The starting design is a 123-residue nanobody aimed at a ribbon-helix-helix domain-containing protein from Vibrio.

Target sequence: MCEIFANQPKENYQFITRSVRIDGHATSVKLEASFWNILEEIAQAQSMSLPRFIGLIYREALEYTGDITNFASLLRCACLIYLRDPTDVMTHVRSQLLASRTSTV

Starting nanobody: QVQLQESGGGLVQAGGSLRLSCAASGQTDSILSMGWFRQAPGKEREFVALIFSSTGITYYADSVQGRFTISRDNAETTVYLQMNSLKPEDTAVYYCAAKILGSDDEPNKWDYWGQGTQVTVSS

A model of the two together, with the target as the first chain:
Amino acid sequence: MCEIFANQPKENYQFITRSVRIDGHATSVKLEASFWNILEEIAQAQSMSLPRFIGLIYREALEYTGDITNFASLLRCACLIYLRDPTDVMTHVRSQLLASRTSTV
Amino acid sequence: QVQLQESGGGLVQAGGSLRLSCAASGQTDSILSMGWFRQAPGKEREFVALIFSSTGITYYADSVQGRFTISRDNAETTVYLQMNSLKPEDTAVYYCAAKILGSDDEPNKWDYWGQGTQVTVSS
């Protein structure tokens, strides 16, 4: 029996609902605490605030797919993509972000 | 509140190795990441490495990739920086820093800093 899963801290999977502003509209997102923590990691790794990072995901997903259904599930799956190969994901994302900016540094 | 204390700095010859430690105390369960920065005389403070508390995933500055390794000891919430193949240009004051969950006003702003430890690499 895998106690590592069944006896994990309850805080890991407590639901947390956050209001996220996307293009001037507030949207409510409900995720387990562990997913919020991973999203914060990804945001920090890109030198981006969490609200800005989530807004970016929303806009890009809308551009690629034409609609957004079940945004919370999309975010959970993004965390899984990141955890599978975080170095490769971050290299791709940072390269893309730098190419789209006009920065003096 | 989180307090950070660096140790392990010193004088070492080029090509040598040194291990820095950063002990975190206080409300350490709120830490998102811990990292190392350095500042040489007359230069801006620069990022060296970070480690995320929950996943243990690490990131490095290009200038130290392959030579430096950040790691942790979860028993004491202590983070280490193993510095190998040291060069004179690695000479700097090394600072430990911590970023707190939910403190995302500025993504590059770290919330707590240690006092620094001097590393000097002689040729």

Numbering runs sequentially along each chain, not by an antibody scheme. All structures and binding outcomes here are computed, not measured in the lab.

The nanobody's three binding loops meet a helical stretch of the target from N37 to A45. In CDR1, L32 lies against target E40, E41 and Q44, and S33 hydrogen-bonds to Q44. In CDR2, F52 covers E41, Q44 and A45, S54 and T55 hydrogen-bond to E41, and I57 and Y59 reach toward Y82, P86 and M90. In CDR3, K99, L101 and G102 meet Q44, N37 and E40 respectively, while P107 rests on the target loop at S47 and M48.

Each mutant is built from and compared with the working design, the best one so far. All changes are to the nanobody.

## F52Y, S54I and K99S

Q: Is the F52Y, S54I, K99S mutant expected to keep, gain or lose binding?

A: It is likely to lose a great deal, and no reliable pose emerges. Tyrosine adds a hydroxyl to the CDR2 ring covering target E41, Q44 and A45. Isoleucine cannot make S54's hydrogen bond to E41, and serine is probably too short to replace K99 against Q44. Any of these could be responsible. The starting design remains the working design.

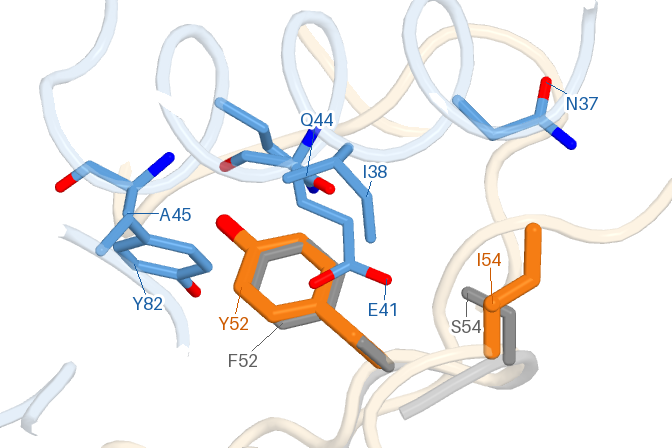
F52Y and S54I are laid onto the earlier pose near target E41, Q44 and A45, with old side chains gray, new ones orange and target residues blue. The close-ups each come from a single predicted structure, whose polar contacts are dashed; some don't hold up in repeat predictions, and the text doesn't count them.

## S33V, L101R and W110Y

Q: Does combining S33V, L101R and W110Y enhance predicted binding?

A: No, it is essentially unaltered. Valine gives up S33's hydrogen bond and only grazes target Q44, but the backbone of nanobody P107 now bonds to Q44, perhaps compensating. In CDR3, arginine lies against N37 as leucine does, and position 110 stays marginal. None of these changes is kept.

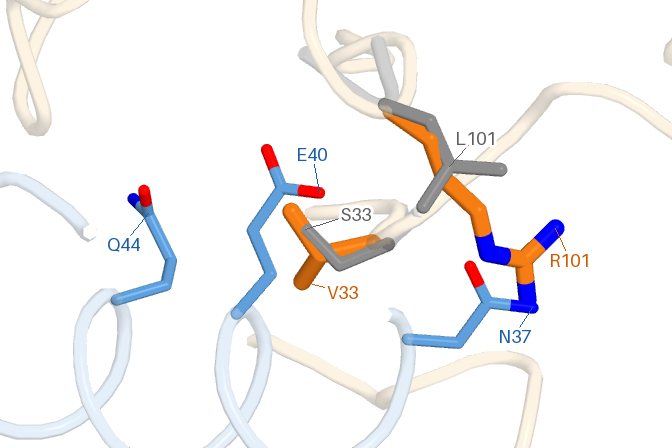
L101R and S33V are shown with target N37, E40 and Q44.

## S33N

Q: Will the target be bound less tightly after S33N?

A: Yes, much less tightly in the prediction, with no dependable pose. Asparagine could in principle replace serine's hydrogen bond to target Q44. Since the previous mutant tolerates valine here, the trouble may be asparagine's longer reach or its shape. S33 stays.

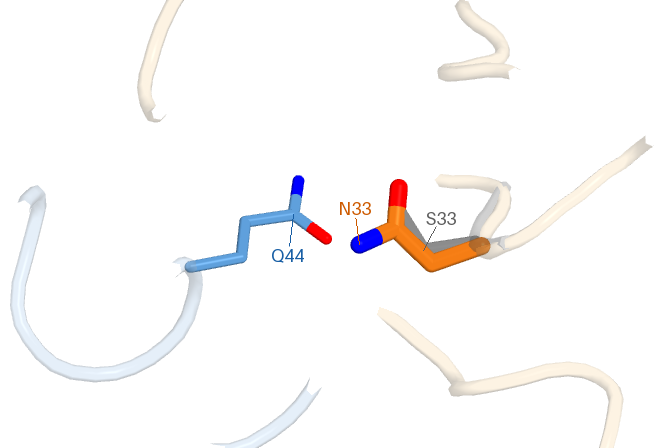
S33N is laid onto the earlier pose beside target Q44.

## L32I

Q: What happens to binding in the L32I mutant?

A: It likely goes down sharply, and the complex cannot be placed with confidence. Leucine in CDR1 fits against target E40, E41 and Q44. Isoleucine is equally large and greasy but branches next to the backbone, which may spoil that fit or the loop's shape. L32 stays.

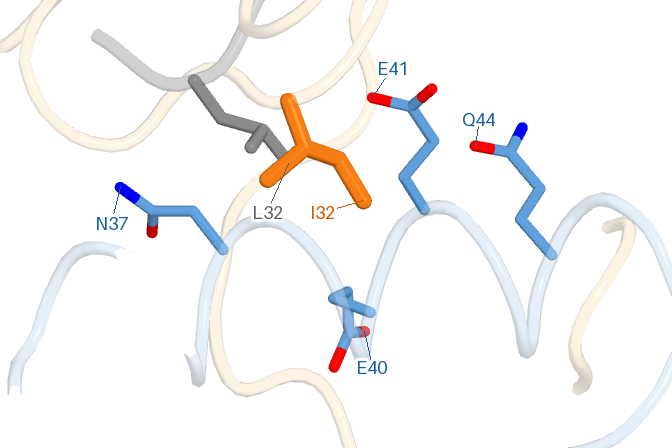
L32I is shown with target N37, E40, E41 and Q44.

## D104Y, P107S and N108A

Q: Is the D104Y, P107S, N108A mutant going to bind worse?

A: No, it is predicted to bind about equally, in a shifted pose. In CDR3, D104 only brushes target S49, whereas tyrosine lies against R18, V20, L50 and P51. Serine loses proline's packing on S47 and M48, while alanine at 108 picks up M48. Gains and losses may cancel, and the working design stands.

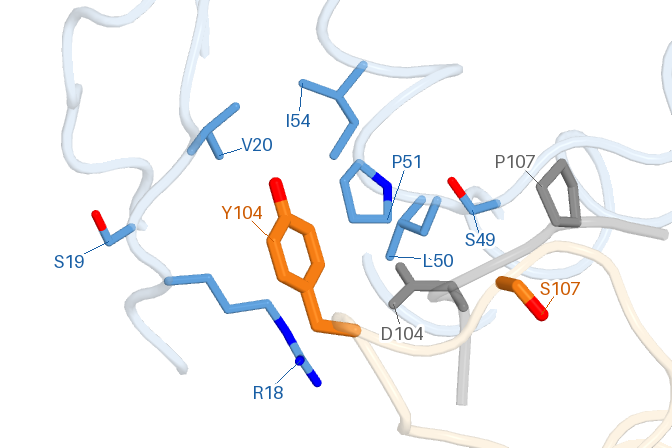
D104Y and P107S are shown near target R18, V20, S49 and P51, with the old binder laid onto the new pose.

## G102R

Q: Should we expect G102R to keep, gain or lose binding?

A: It is likely to gain binding. Glycine in CDR3 offers only a backbone hydrogen bond to target E40. As the pose shifts, arginine keeps that bond, forms a salt bridge with E40, and hydrogen-bonds to N37 and the backbone of A33. A long, positive hydrogen-bond donor appears well suited to this polar, acidic side of the helix. This mutant becomes the working design.

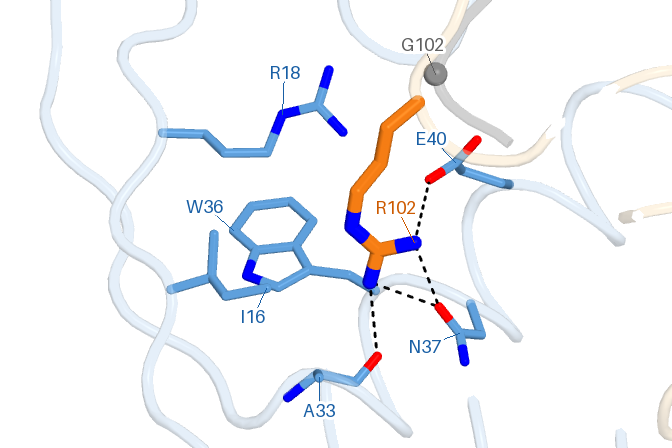
G102R is shown with target A33, W36, N37 and E40.

## Y59M and P107E

Q: Do Y59M and P107E together enhance binding?

A: Yes, the model predicts that they do. In the current pose, Y59 in CDR2 contacts target A45, M90 and R94, and methionine retains the nonpolar A45 and M90. In CDR3, glutamate gives up proline's contact with S47 but stays against M48 and S49, hydrogen-bonds to the S49 backbone and forms a salt bridge with R52. That charge pairing is a plausible source of the gain, though neither change is tested alone. Both are carried forward.

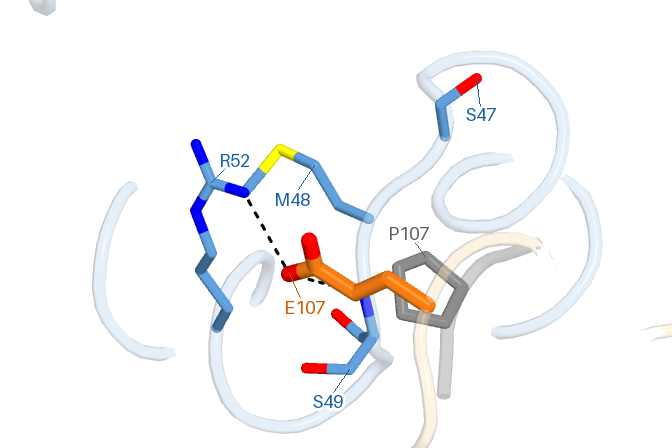
P107E is shown with target S47, M48, S49 and R52.

## L32V, L101H and D105T

Q: Will the target be held less tightly after L32V, L101H and D105T?

A: Yes, far less tightly, as modelled. The shorter valine only skims target E40 and E41, and threonine loses D105's contact with P51. Histidine adds hydrogen bonds to N37 and E40, but neighboring nanobody R102 loses its E40 salt bridge and its bond to A33. M59 also leaves target M90. The L32I result makes valine a suspect, without clearing the others. All are discarded.

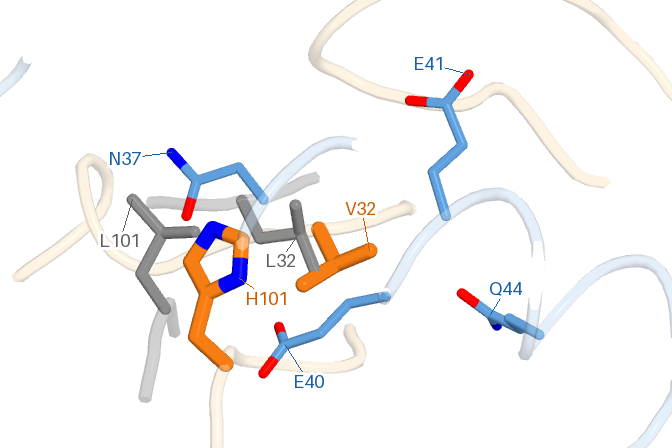
L32V and L101H are shown with target N37, E40, E41 and Q44.

## E107L

Q: What does E107L do to binding?

A: It likely goes down steeply. Leucine still lies against target M48 and S49, but can make neither the R52 salt bridge nor the hydrogen bond to the S49 backbone. Nanobody R102 also loses its bond to A33. This single change suggests that glutamate's polar contacts supply something packing alone cannot, so E107 stays.

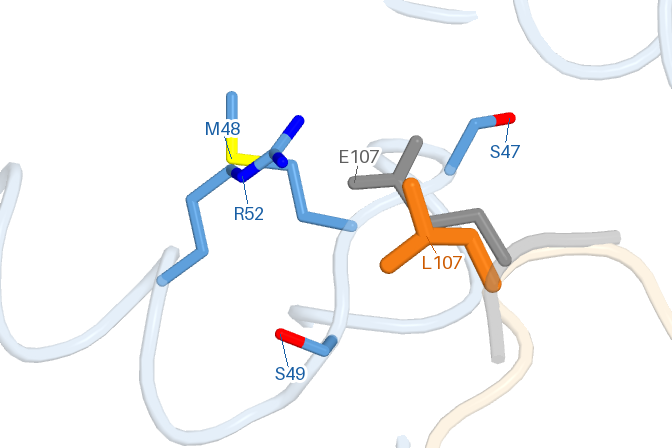
E107L is shown near target M48, S49 and R52, with the old binder laid onto the new pose.

## S54A and L101Y

Q: Is the mutant with S54A and L101Y going to bind worse?

A: No, about equally, according to the prediction. In the working design S54 makes only glancing contact with target I38 and E41, so its hydroxyl seems dispensable, and alanine sits much the same way. Tyrosine takes over leucine's place against N37 without adding a partner. The pair is not adopted.

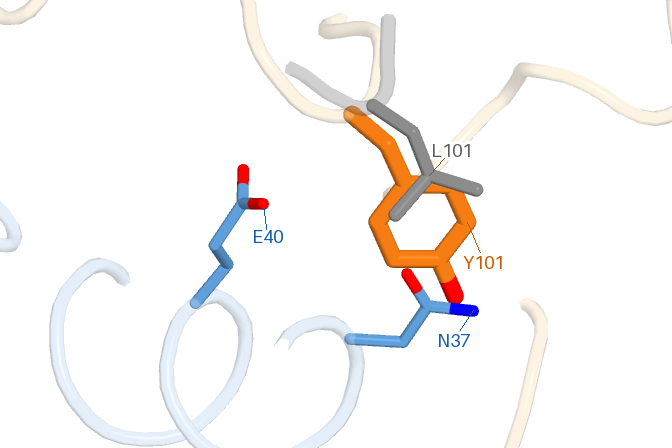
L101Y is shown with target N37 and E40.

## S54Y, I57W and L101R

Q: Are S54Y, I57W and L101R expected to keep, gain or lose binding?

A: They are likely to lose binding. Tyrosine turns a marginal position into contacts with target S34, N37, I38 and E41, while tryptophan covers Y82, P86 and M90 as isoleucine does. R101 hydrogen-bonds to N37 and forms a salt bridge with E40. However, the pose shifts and nanobody R102 loses its hydrogen bonds to A33, N37 and E40. The new contacts may displace more valuable ones, and the working design is retained.

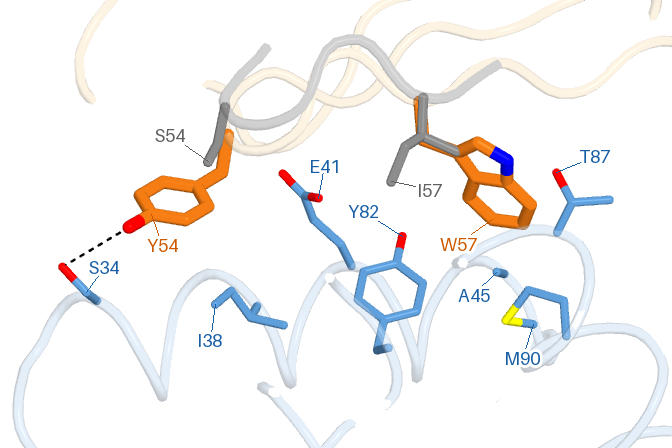
I57W and S54Y are shown with target S34, I38, E41, Y82 and M90.

## L32T and S54A

Q: Does pairing L32T with S54A enhance binding?

A: No, predicted binding falls drastically and no trustworthy pose is found. Because S54A is tolerated in an earlier mutant, suspicion falls on replacing the leucine against target E40 and E41. Threonine, like isoleucine and valine, branches next to the backbone, a shape that position 32 seems to reject. The mutant is dropped.

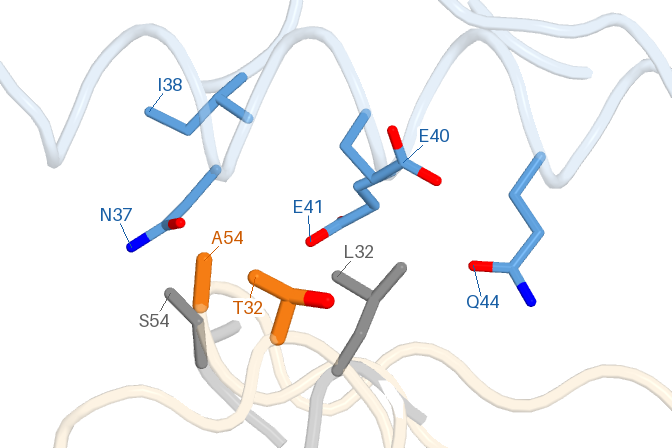
L32T and S54A are shown with target I38, E40, E41 and Q44.

## F52L and R102M

Q: Will the target be bound less tightly after F52L and R102M?

A: Yes, the computed binding is far weaker, and the pose is uncertain. Leucine removes the ring over target E41, Q44 and A45. Methionine is long like arginine but lacks the charged tip that pairs with E40 and bonds to A33 and N37. Either loss could account for the result. F52 and R102 both stay.

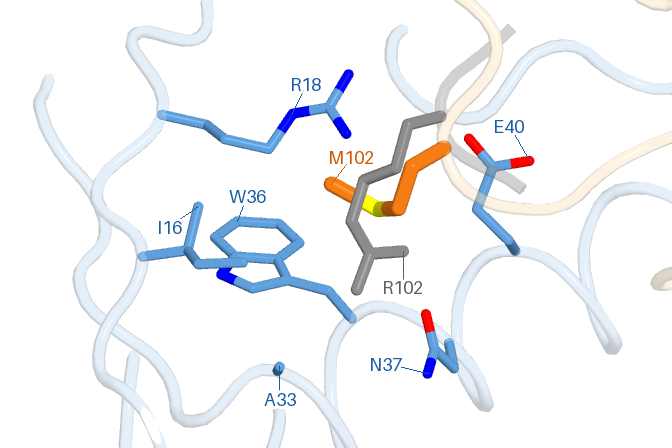
R102M is shown with target A33, W36, N37 and E40.

## S54A, I57R and I100L

Q: What happens to binding with S54A, I57R and I100L?

A: It likely goes up. Isoleucine at 57 offers only packing against target Y82, P86 and M90. Arginine hydrogen-bonds to the backbone of Y82 and L83 and lies along L83 and P86, plausibly reaching free carbonyls near a helix end. Position 54 still just brushes I38 and E41, as position 100 in CDR3 does E40. The contacts point to I57R, though it is not isolated. All three changes enter the working design.

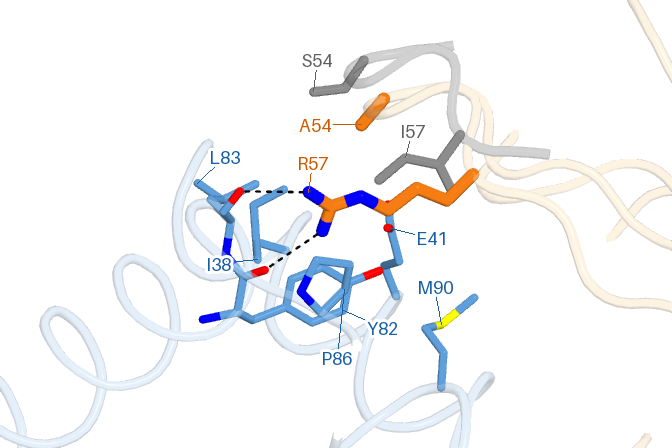
I57R and S54A are shown with target I38, E41, Y82, L83 and P86.

## A54G, L101T and W110R

Q: Is the A54G, L101T, W110R mutant going to bind worse?

A: Yes, much worse in the model. Glycine has no lasting target contact, and threonine loosens leucine's hold on target N37. Arginine turns the marginal position 110 into a salt bridge with E40, but the pose shifts. In CDR2, R57 loses its Y82 bond and L83 packing, and M59 loses M90. The new charge pair apparently cannot offset this, and nothing is carried forward.

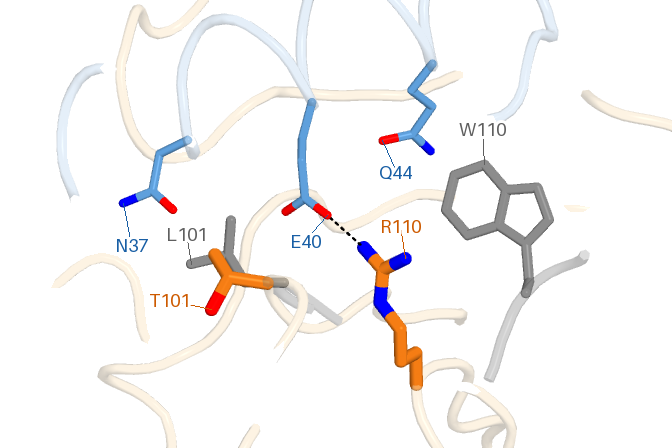
L101T and W110R are shown with target N37, E40 and Q44.

## T55Y

Q: Is T55Y expected to keep, gain or lose binding?

A: It is likely to lose binding. Threonine in CDR2 nestles against target E41 and hydrogen-bonds to it. Tyrosine leaves E41 for L83, and nearby nanobody R57 loses its bond to the Y82 backbone. Both side chains carry a hydroxyl, but tyrosine probably holds it too far out. T55 stays.

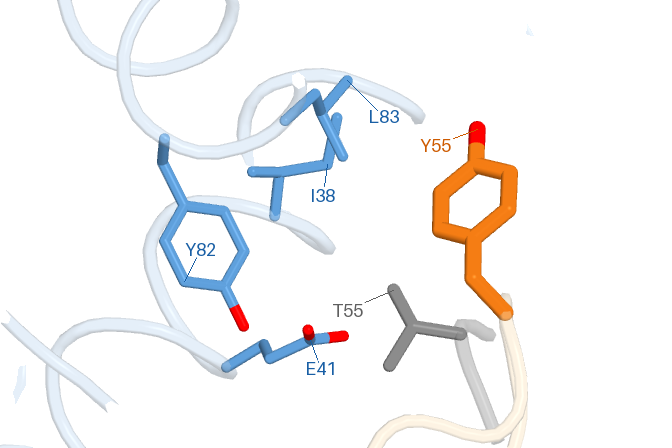
T55Y is shown with target I38, E41, Y82 and L83.

## R102V and E107Q

Q: Do R102V and E107Q enhance binding?

A: No, they greatly reduce predicted binding. Valine removes a positive charge close to target R18, but it forfeits arginine's bonds to A33, N37 and E40. Glutamine resembles glutamate without the charge, and makes no steady contact, even with R52. The pose shifts and nanobody N108 settles on target M48, apparently a poor exchange for the salt bridges. Neither change is kept.

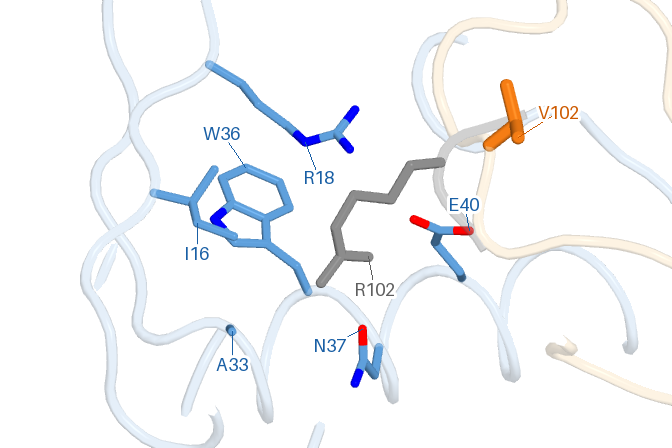
R102V is shown with target R18, A33, N37 and E40.

## What the target wants

The best design carries S54A, I57R, Y59M, I100L, G102R and P107E. It is predicted to bind far better than the start, with a confidently modelled interface.

Final nanobody: QVQLQESGGGLVQAGGSLRLSCAASGQTDSILSMGWFRQAPGKEREFVALIFSATGRTMYADSVQGRFTISRDNAETTVYLQMNSLKPEDTAVYYCAAKLLRSDDEENKWDYWGQGTQVTVSS

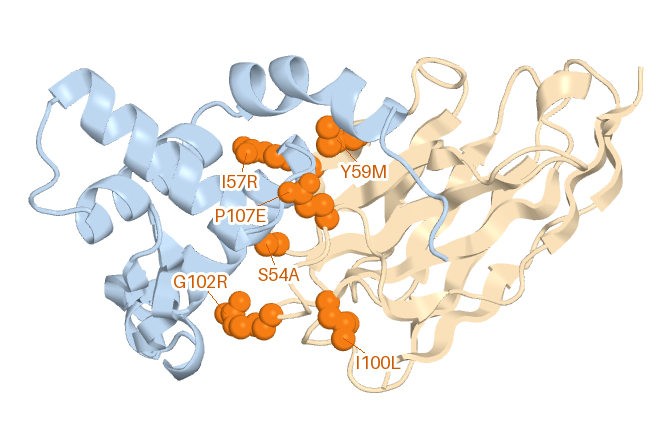
The whole final complex is shown with the target pale blue, the binder pale orange and the side chains that differ from the start as orange spheres.

The predictions favor a close fit along the target's N37–A45 helix: leucine at nanobody position 32, serine at 33 and threonine at 55 for hydrogen bonds to Q44 and E41, and probably phenylalanine at 52, although it is never changed alone. Framework residues also meet the target's tail from L98 to V105, but their contribution is untested.

Around that core, the predictions favor charged side chains with specific partners. Arginine at 102 engages target A33, N37 and E40, while glutamate at 107 engages S49 and R52. Arginine at 57 reaches the Y82 and L83 backbone, and methionine at 59 suits the nonpolar A45 and M90, though these last two arrive only in combinations. Position 54 accepts serine or alanine, and 101 can accommodate leucine, tyrosine or, in one setting, arginine.

The predictions argue against branching next to the backbone at 32, asparagine at 33, tyrosine at 55, and removing the charges at 102 and 107. They also disfavor new contacts that come at the expense of those made by R102 or R57.